# Mutational analysis of a nanobody designed against a Flavobacteriaceae transcription elongation factor

The target is a transcription elongation factor from Flavobacteriaceae, or possibly one domain of it. Its site combines a helical face of charged residues and tyrosines with strands that carry a hydrophobic, largely aromatic patch.

Target sequence: MTTKKLLLQACKDNVEKRITDYRNEMALLAEAIENNDKESEDGDGGNGKLLNDIEKNAGYLNEALKTRDFLAQINPNSTHTTAALGSIVKTETIVFYLSTSVGQIEIENEIYYAISLQSPIGMLLKGKSKTDSFTFNDKKYTVVDIL

Starting nanobody (VHH): QVQLQESGGGLVQAGGSLRLSCAASGGTSRINIMAWFRQAPGKAREFAAGIDVPLGSTDYEDSVKGRFTISRDNAKNTMYLQMNSLKPEDTAVYYCAALKTNPPLGTLREFQVDYWGKGTQVTVSS

Predicted starting complex, target first:
């Protein structure tokens, strides 16, 4: 399996785990509401906070589902000479994978950082080629290879 | 845009305690992670502690584990860092950080941060 296929799969696995975690948290909150309703004579039992937490988690879940659909559209077989969606951008210090902001991924003792093109550093990377450089947070990055 | 306001820094003797606060305002519904980074003199800004906002899980840099406790008040959109058993090595500017994304806490790097606070100085004298 190619490095790009492994990187894309790692991003997908991360997002699926997030989806599962949010669903489980919402299920626990819903169970807590049901138990409060059964045991509280006054009715409310603090459910206002629990309902608010369910709504917040539903928002996070919705964003994770959109990220899953986005990742499904990335072609791991493409090759690149400029920094674009689905590319690997190597600098002297950090190797980026341009997909979604999953963060650190280790493949065969090599460390990659999955980032979104919409992130601050992703926007600076977009369209860069080998030998180009940019500055982010007072640090200079030079592109040494793009795949 | 999200604004982050730190408070609670100061001068303290070794072995002492401080509690930092970071109040978040503006568009905070999209924040997945809040964290504290610190920058010692002459060093890079480095992860110290982080919290997953929706799930509540936390993680810490090894040198602060057991001494620092991160927490969050959801109603006030305020994150706290309780710092106990402070050492001179903890002297740094502490920055509140917020991420719109959800990378693993234990490997957070400064280039992943979407919003920074202005920082608050913590000085630990011997």
């Amino acid at each position: 399996m190619t490095t790009k296929k492994l990187l894309l799969q790692a991003c997908k696995d991360n997002v699926e785990k997030r989806i599962t975690d949010y669903r489980n948290e919402m299920a626990l909150l819903a169970e807590a509401i049901e138990n409060n309703d059964k045991e509280s004579e006054d009715g409310d039992g603090g459910n206002g906070k629990l309902l608010n937490d369910i709504e917040k988690n539903a928002g996070y879940l919705n964003e994770a589902l959109k990220t899953r659909d986005f990742l499904a559209q990335i072609n791991p077989n493409s090759t690149h000479t400029t920094a674009a969606l689905g590319s690997i951008v190597k600098t002297e210090t950090i190797v980026f994978y341009l997909s979604t902001s999953v963060g650190q991924i280790e493949i065969e003792n090599e460390i990659y950082y999955a980032i979104s093109l919409q992130s601050p550093i992703g926007m600076l990377l977009k369209g860069k080629s080998k030998t180009d450089s940019f500055t982010f947070n007072d640090k200079k990055y030079t592109v040494v290879d793009i795949l | 845009q999200v604004q982050l306001q730190e408070s609670g820094g100061g001068l303290v003797q070794a072995g002492g305690s401080l509690r930092l606060s970071c109040a978040a305002s503006g568009g905070t519904s999209r924040i997945n992670i809040m964290a504290w980074f610190r920058q010692a003199p002459g060093k890079a800004r480095e992860f110290a502690a982080g919290i997953d906002v929706p799930l509540g899980s936390t993680d810490y840099e090894d040198s602060v584990k057991g001494r620092f406790t991160i927490s969050r008040d959801n109603a006030k959109n305020t994150m706290y860092l309780q710092m106990n058993s402070l050492k001179p090595e903890d002297t740094a500017v502490y920055y509140c950080a917020a991420l719109k994304t959800n990378p693993p806490l234990g490997t957070l790097r400064e280039f992943q941060v979407d919003y920074w606070g202005k920082g608050t100085q913590v000085t630990v004298s011997s």

Residues are numbered sequentially along each chain, not by an antibody scheme. All structures and effects on binding are computed, and none is measured.

## P104L

P104L, in the binder's CDR3, is expected to enhance affinity and is carried into the working design. The proline only grazes target V102, whereas the leucine forms a backbone-to-backbone hydrogen bond with it. Proline lacks an amide hydrogen and restricts the chain, so the gain may come from the backbone. Binder R109 also moves near the like charge of target K139.

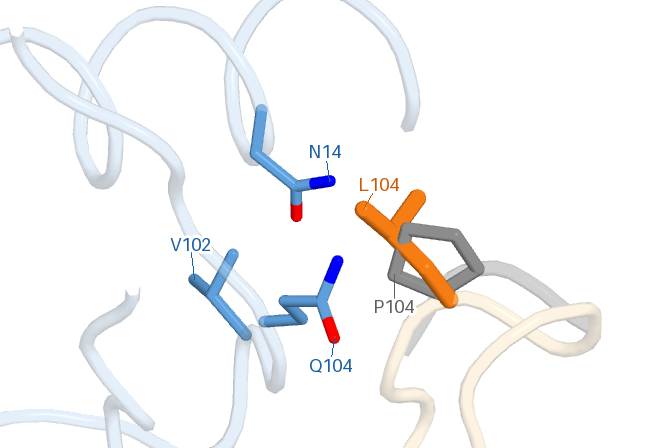
P104L, with the old side chain in gray, the new one in orange, and target N14, V102 and Q104 in blue. Each close-up shows one of several predicted models, with close polar atoms joined by dashes; only those that persist from model to model count as bonds in the text.

## F111L

Predicted binding is sharply reduced by F111L in CDR3. The phenylalanine packs against target I94, F96, Y113, I121 and F136, while the leucine variant cannot be placed reliably on the target. A smaller aliphatic side chain probably cannot fill this patch.

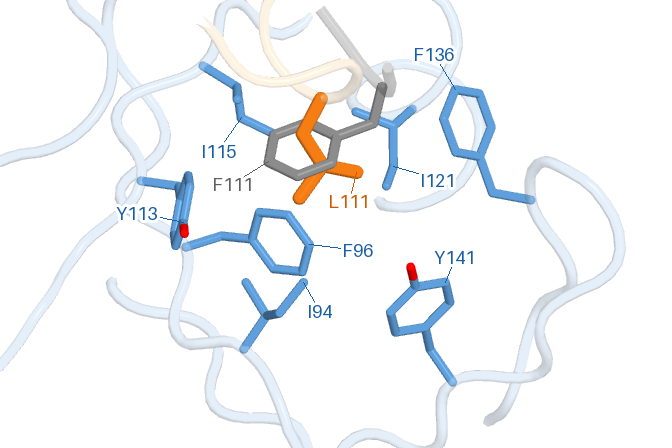
F111L beside target I94, F96, Y113, I121 and F136.

## L55E

The calculation strongly disfavors L55E in CDR2. Leucine lies against D21, Y22 and E25 of a target helix, but glutamate makes no stable contact, plausibly because the two acidic residues repel it. Binder T101 gains a hydrogen bond to the backbone of target S101, while the bonds from binder N102 to target Y22 and from binder L104 to target V102 are lost.

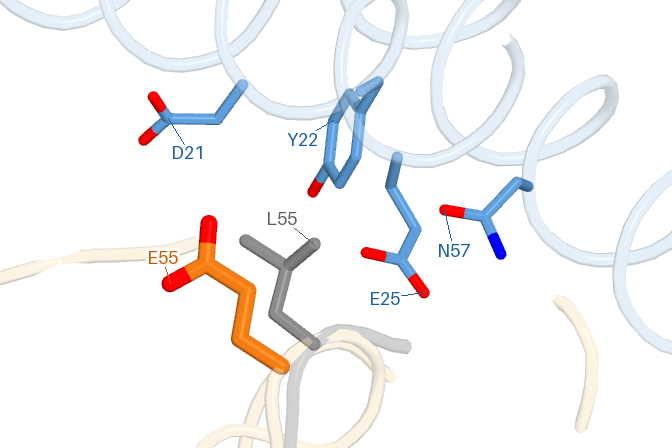
L55E near target D21, Y22, E25 and N57.

## R30K

With R30K in CDR1, predicted binding is essentially unchanged, and the working design keeps arginine. Arginine rests on target Y60 and forms a salt bridge with target E63, which lysine only brushes. These contacts therefore seem to contribute little.

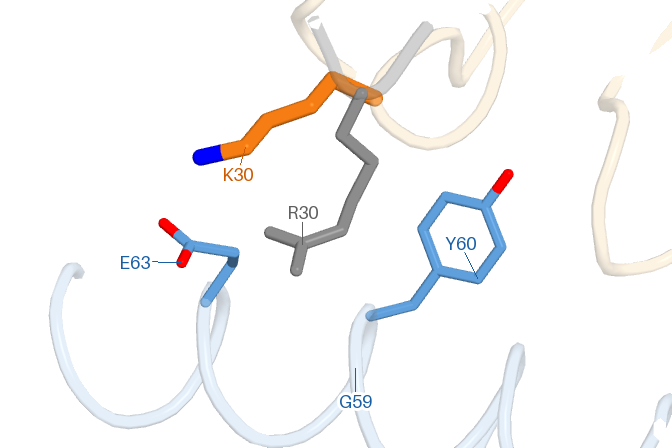
R30K with target G59, Y60 and E63.

## N102Q

N102Q in CDR3 is predicted to diminish binding. Both amides pack against target R18 and hydrogen-bond to target Y22, so the contacts do not explain the loss. The extra methylene may be awkward to accommodate.

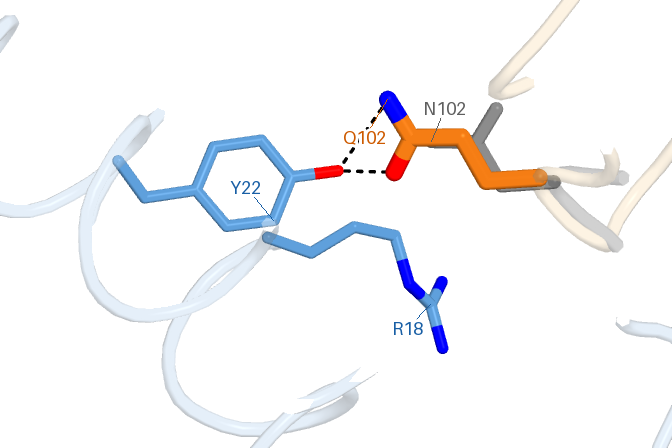
N102Q next to target R18 and Y22.

## F111M

F111M is expected to reduce affinity greatly. As with leucine, no dependable model of the complex emerges. Methionine is hydrophobic and flexible, but it apparently cannot replace a flat ring among target F96, Y113 and F136.

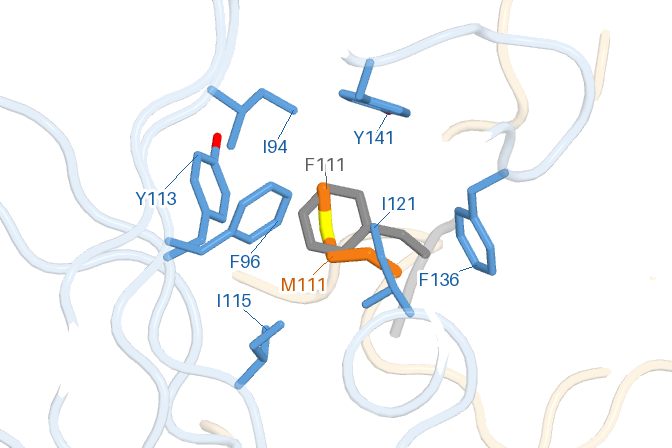
F111M among target I94, F96, Y113, I121 and F136.

## R109W

A large drop in predicted binding follows R109W in CDR3. Tryptophan packs on target Y113, as arginine does, and removes the positive charge near target K139. However, binder F111 loses its own contact with Y113, suggesting that the bulky indole disturbs packing at the aromatic patch.

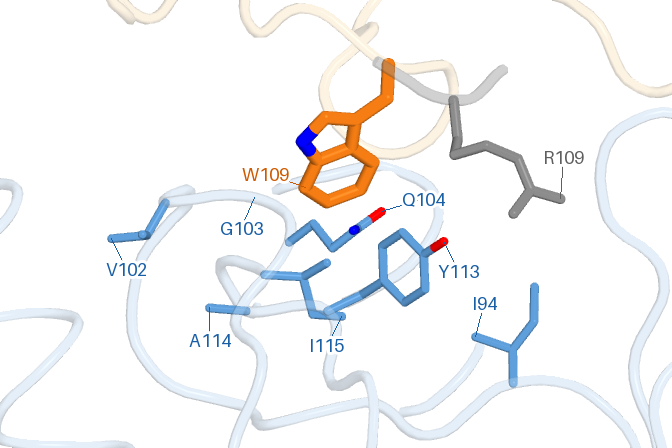
R109W with target I94, Q104, Y113 and I115.

## N102G

N102G leaves predicted binding about the same and is not adopted. Asparagine's packing on target R18 and bond to target Y22 give way to a backbone hydrogen bond with R18.

Contacts shift along the loop. Binder P103 and L104 gain packing on target V102 and K17, respectively, and binder R109 hydrogen-bonds to target Y113. Meanwhile, binder T101 and T107 lose their packing on target S101 and Q104, and the L104 backbone bond disappears. The gains and losses appear to cancel.

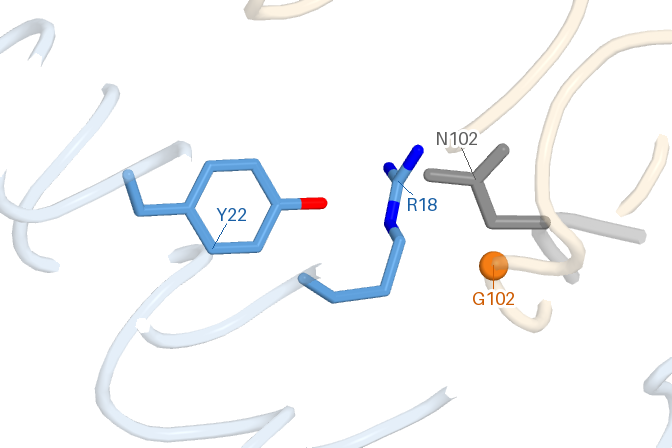
N102G beside target R18 and Y22.

## P103L

P103L in CDR3 is disfavored by the calculation. Proline sits lightly against target S101, V102 and G103, and leucine packs more fully on the first two. Binder R109 gains a hydrogen bond to target Y113, but binder L104 loses its backbone bond to V102. This proline may matter more for shaping the loop than for its own contacts.

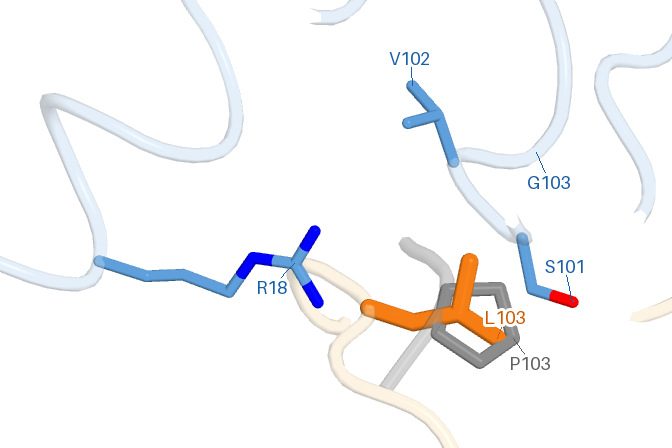
P103L near target R18, S101, V102 and G103.

## L55V

Predicted binding is reduced in the L55V variant. Valine keeps the contact with target Y22 but loses those with D21 and E25. Hydrophobicity alone seems insufficient without leucine's reach along the helix.

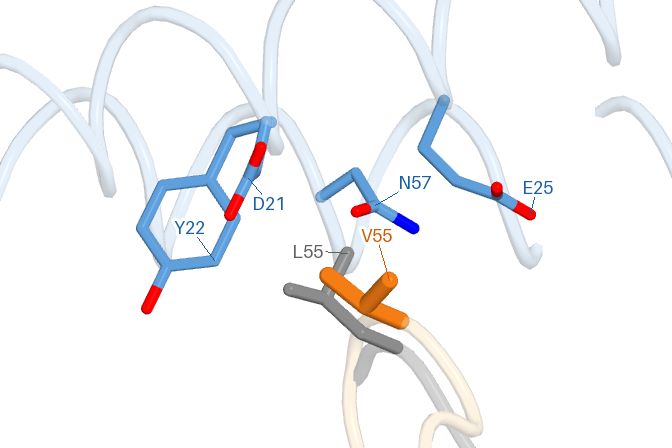
L55V facing target D21, Y22, E25 and N57.

## N102S

N102S is predicted to boost binding and joins P104L in the working design. Serine still packs against target R18 and now hydrogen-bonds to it instead of to target Y22. A short side chain with a hydroxyl may fit beside this arginine better than either amide, while offering packing that glycine lacks.

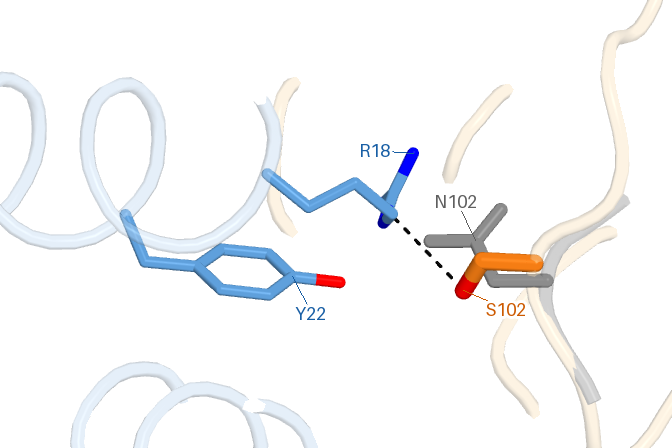
N102S with target R18 and Y22.

## S102M

Relative to the updated working design, S102M is expected to reduce affinity. Methionine packs on target R18, A64 and T67 but gives up serine's hydrogen bond, and binder T107 loses its packing on target Q104. New hydrogen bonds from binder N32 to target Y22 and from the binder P103 backbone to R18 do not compensate. Together with glutamine, this suggests that long side chains suit the position poorly.

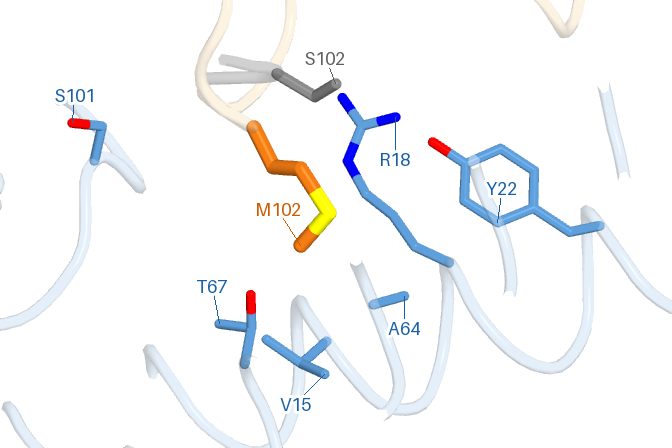
S102M among target R18, Y22, A64 and T67.

## P103Y

P103Y is predicted to diminish binding substantially. In place of proline's light contacts, tyrosine packs on target S101 and makes a backbone hydrogen bond to target R18, while binder T107 no longer packs on target Q104. Both replacements of P103 add local contacts yet cost one elsewhere in CDR3, consistent with a structural role for the proline.

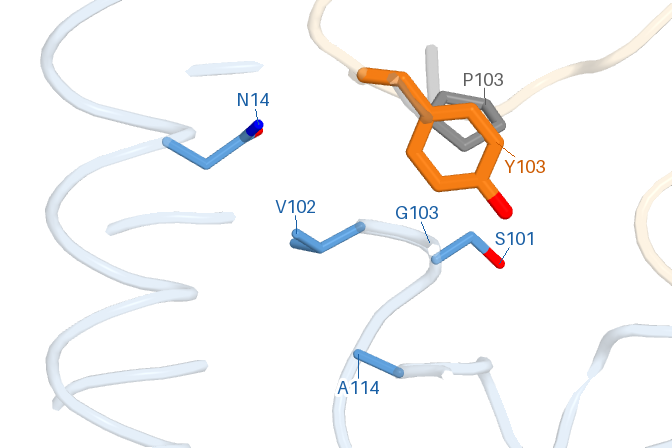
P103Y beside target N14, S101, V102 and G103.

## P54N

P54N in CDR2 is heavily disfavored by the calculation. Proline packs against target Y22 and Y60, whereas asparagine keeps only Y60 and adds a hydrogen bond to target N57. Binder I31 loses its backbone hydrogen bond to Y60, binder N32 its packing on that ring, and binder D52 its salt bridge with target R18. The proline probably helps seat both CDR1 and CDR2 on the helices.

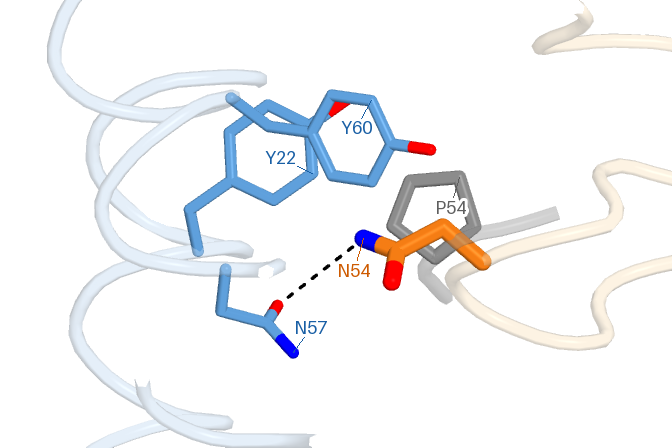
P54N with target Y22, N57 and Y60.

## Q112E

Predicted binding is improved by Q112E in CDR3, which enters the working design. Glutamine and glutamate both make only marginal contact with target G103 and Y113, so local contacts do not explain the gain. Binder R30 gains packing on target G59, and the new negative charge might offset nearby positive ones, but neither is an established cause.

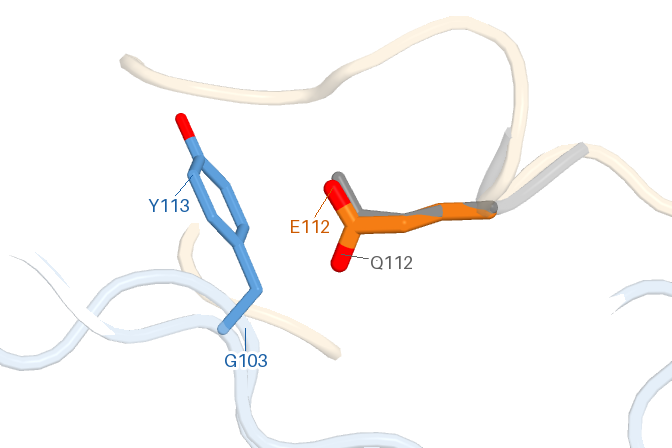
Q112E near target G103 and Y113.

## F111Y

F111Y is expected to reduce affinity severely, and phenylalanine stays. Although the ring is preserved, the variant has no confidently predicted binding mode. The added hydroxyl may be too bulky or too polar for the target patch that phenylalanine occupies.

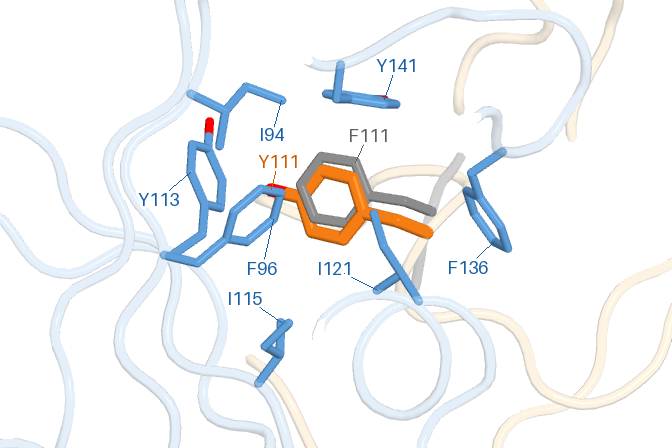
F111Y amid target I94, F96, Y113, I121 and F136.

## P104L/N102S/Q112E

The best design overall carries P104L/N102S/Q112E. Its predicted binding is much improved over the starting nanobody, and its interface is modelled with confidence.

Final sequence: QVQLQESGGGLVQAGGSLRLSCAASGGTSRINIMAWFRQAPGKAREFAAGIDVPLGSTDYEDSVKGRFTISRDNAKNTMYLQMNSLKPEDTAVYYCAALKTSPLLGTLREFEVDYWGKGTQVTVSS

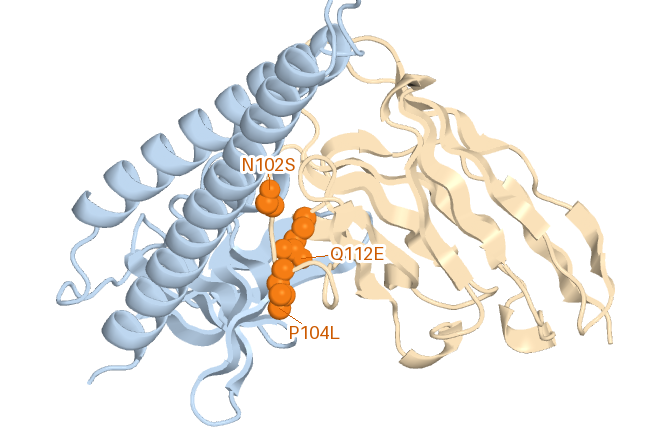
The final complex, with the target in pale blue, the binder in pale orange, and the P104L/N102S/Q112E side chains as orange spheres.

On the target's strands, the predictions favor phenylalanine at binder position 111, packed against target I94, F96, Y113, I121 and F136. Nearby in the binder, they prefer arginine to tryptophan at 109 and glutamate to glutamine at 112. Earlier in CDR3, they favor a small hydrogen-bonding serine at 102 against target R18, proline at 103, and leucine at 104, whose backbone pairs with target V102.

On the helices, they favor proline at binder position 54 against target Y22 and Y60, and leucine at 55 against target D21 and Y22. CDR1 also contacts Y60, with either arginine or lysine tolerated at binder position 30.

The predictions argue against replacing binder F111, even conservatively, or removing the prolines at 54 and 103. They also disfavor an acidic or shorter side chain at 55, a long one at 102 and a bulky aromatic at 109. Added local contacts do not reliably improve predicted binding when they displace contacts elsewhere.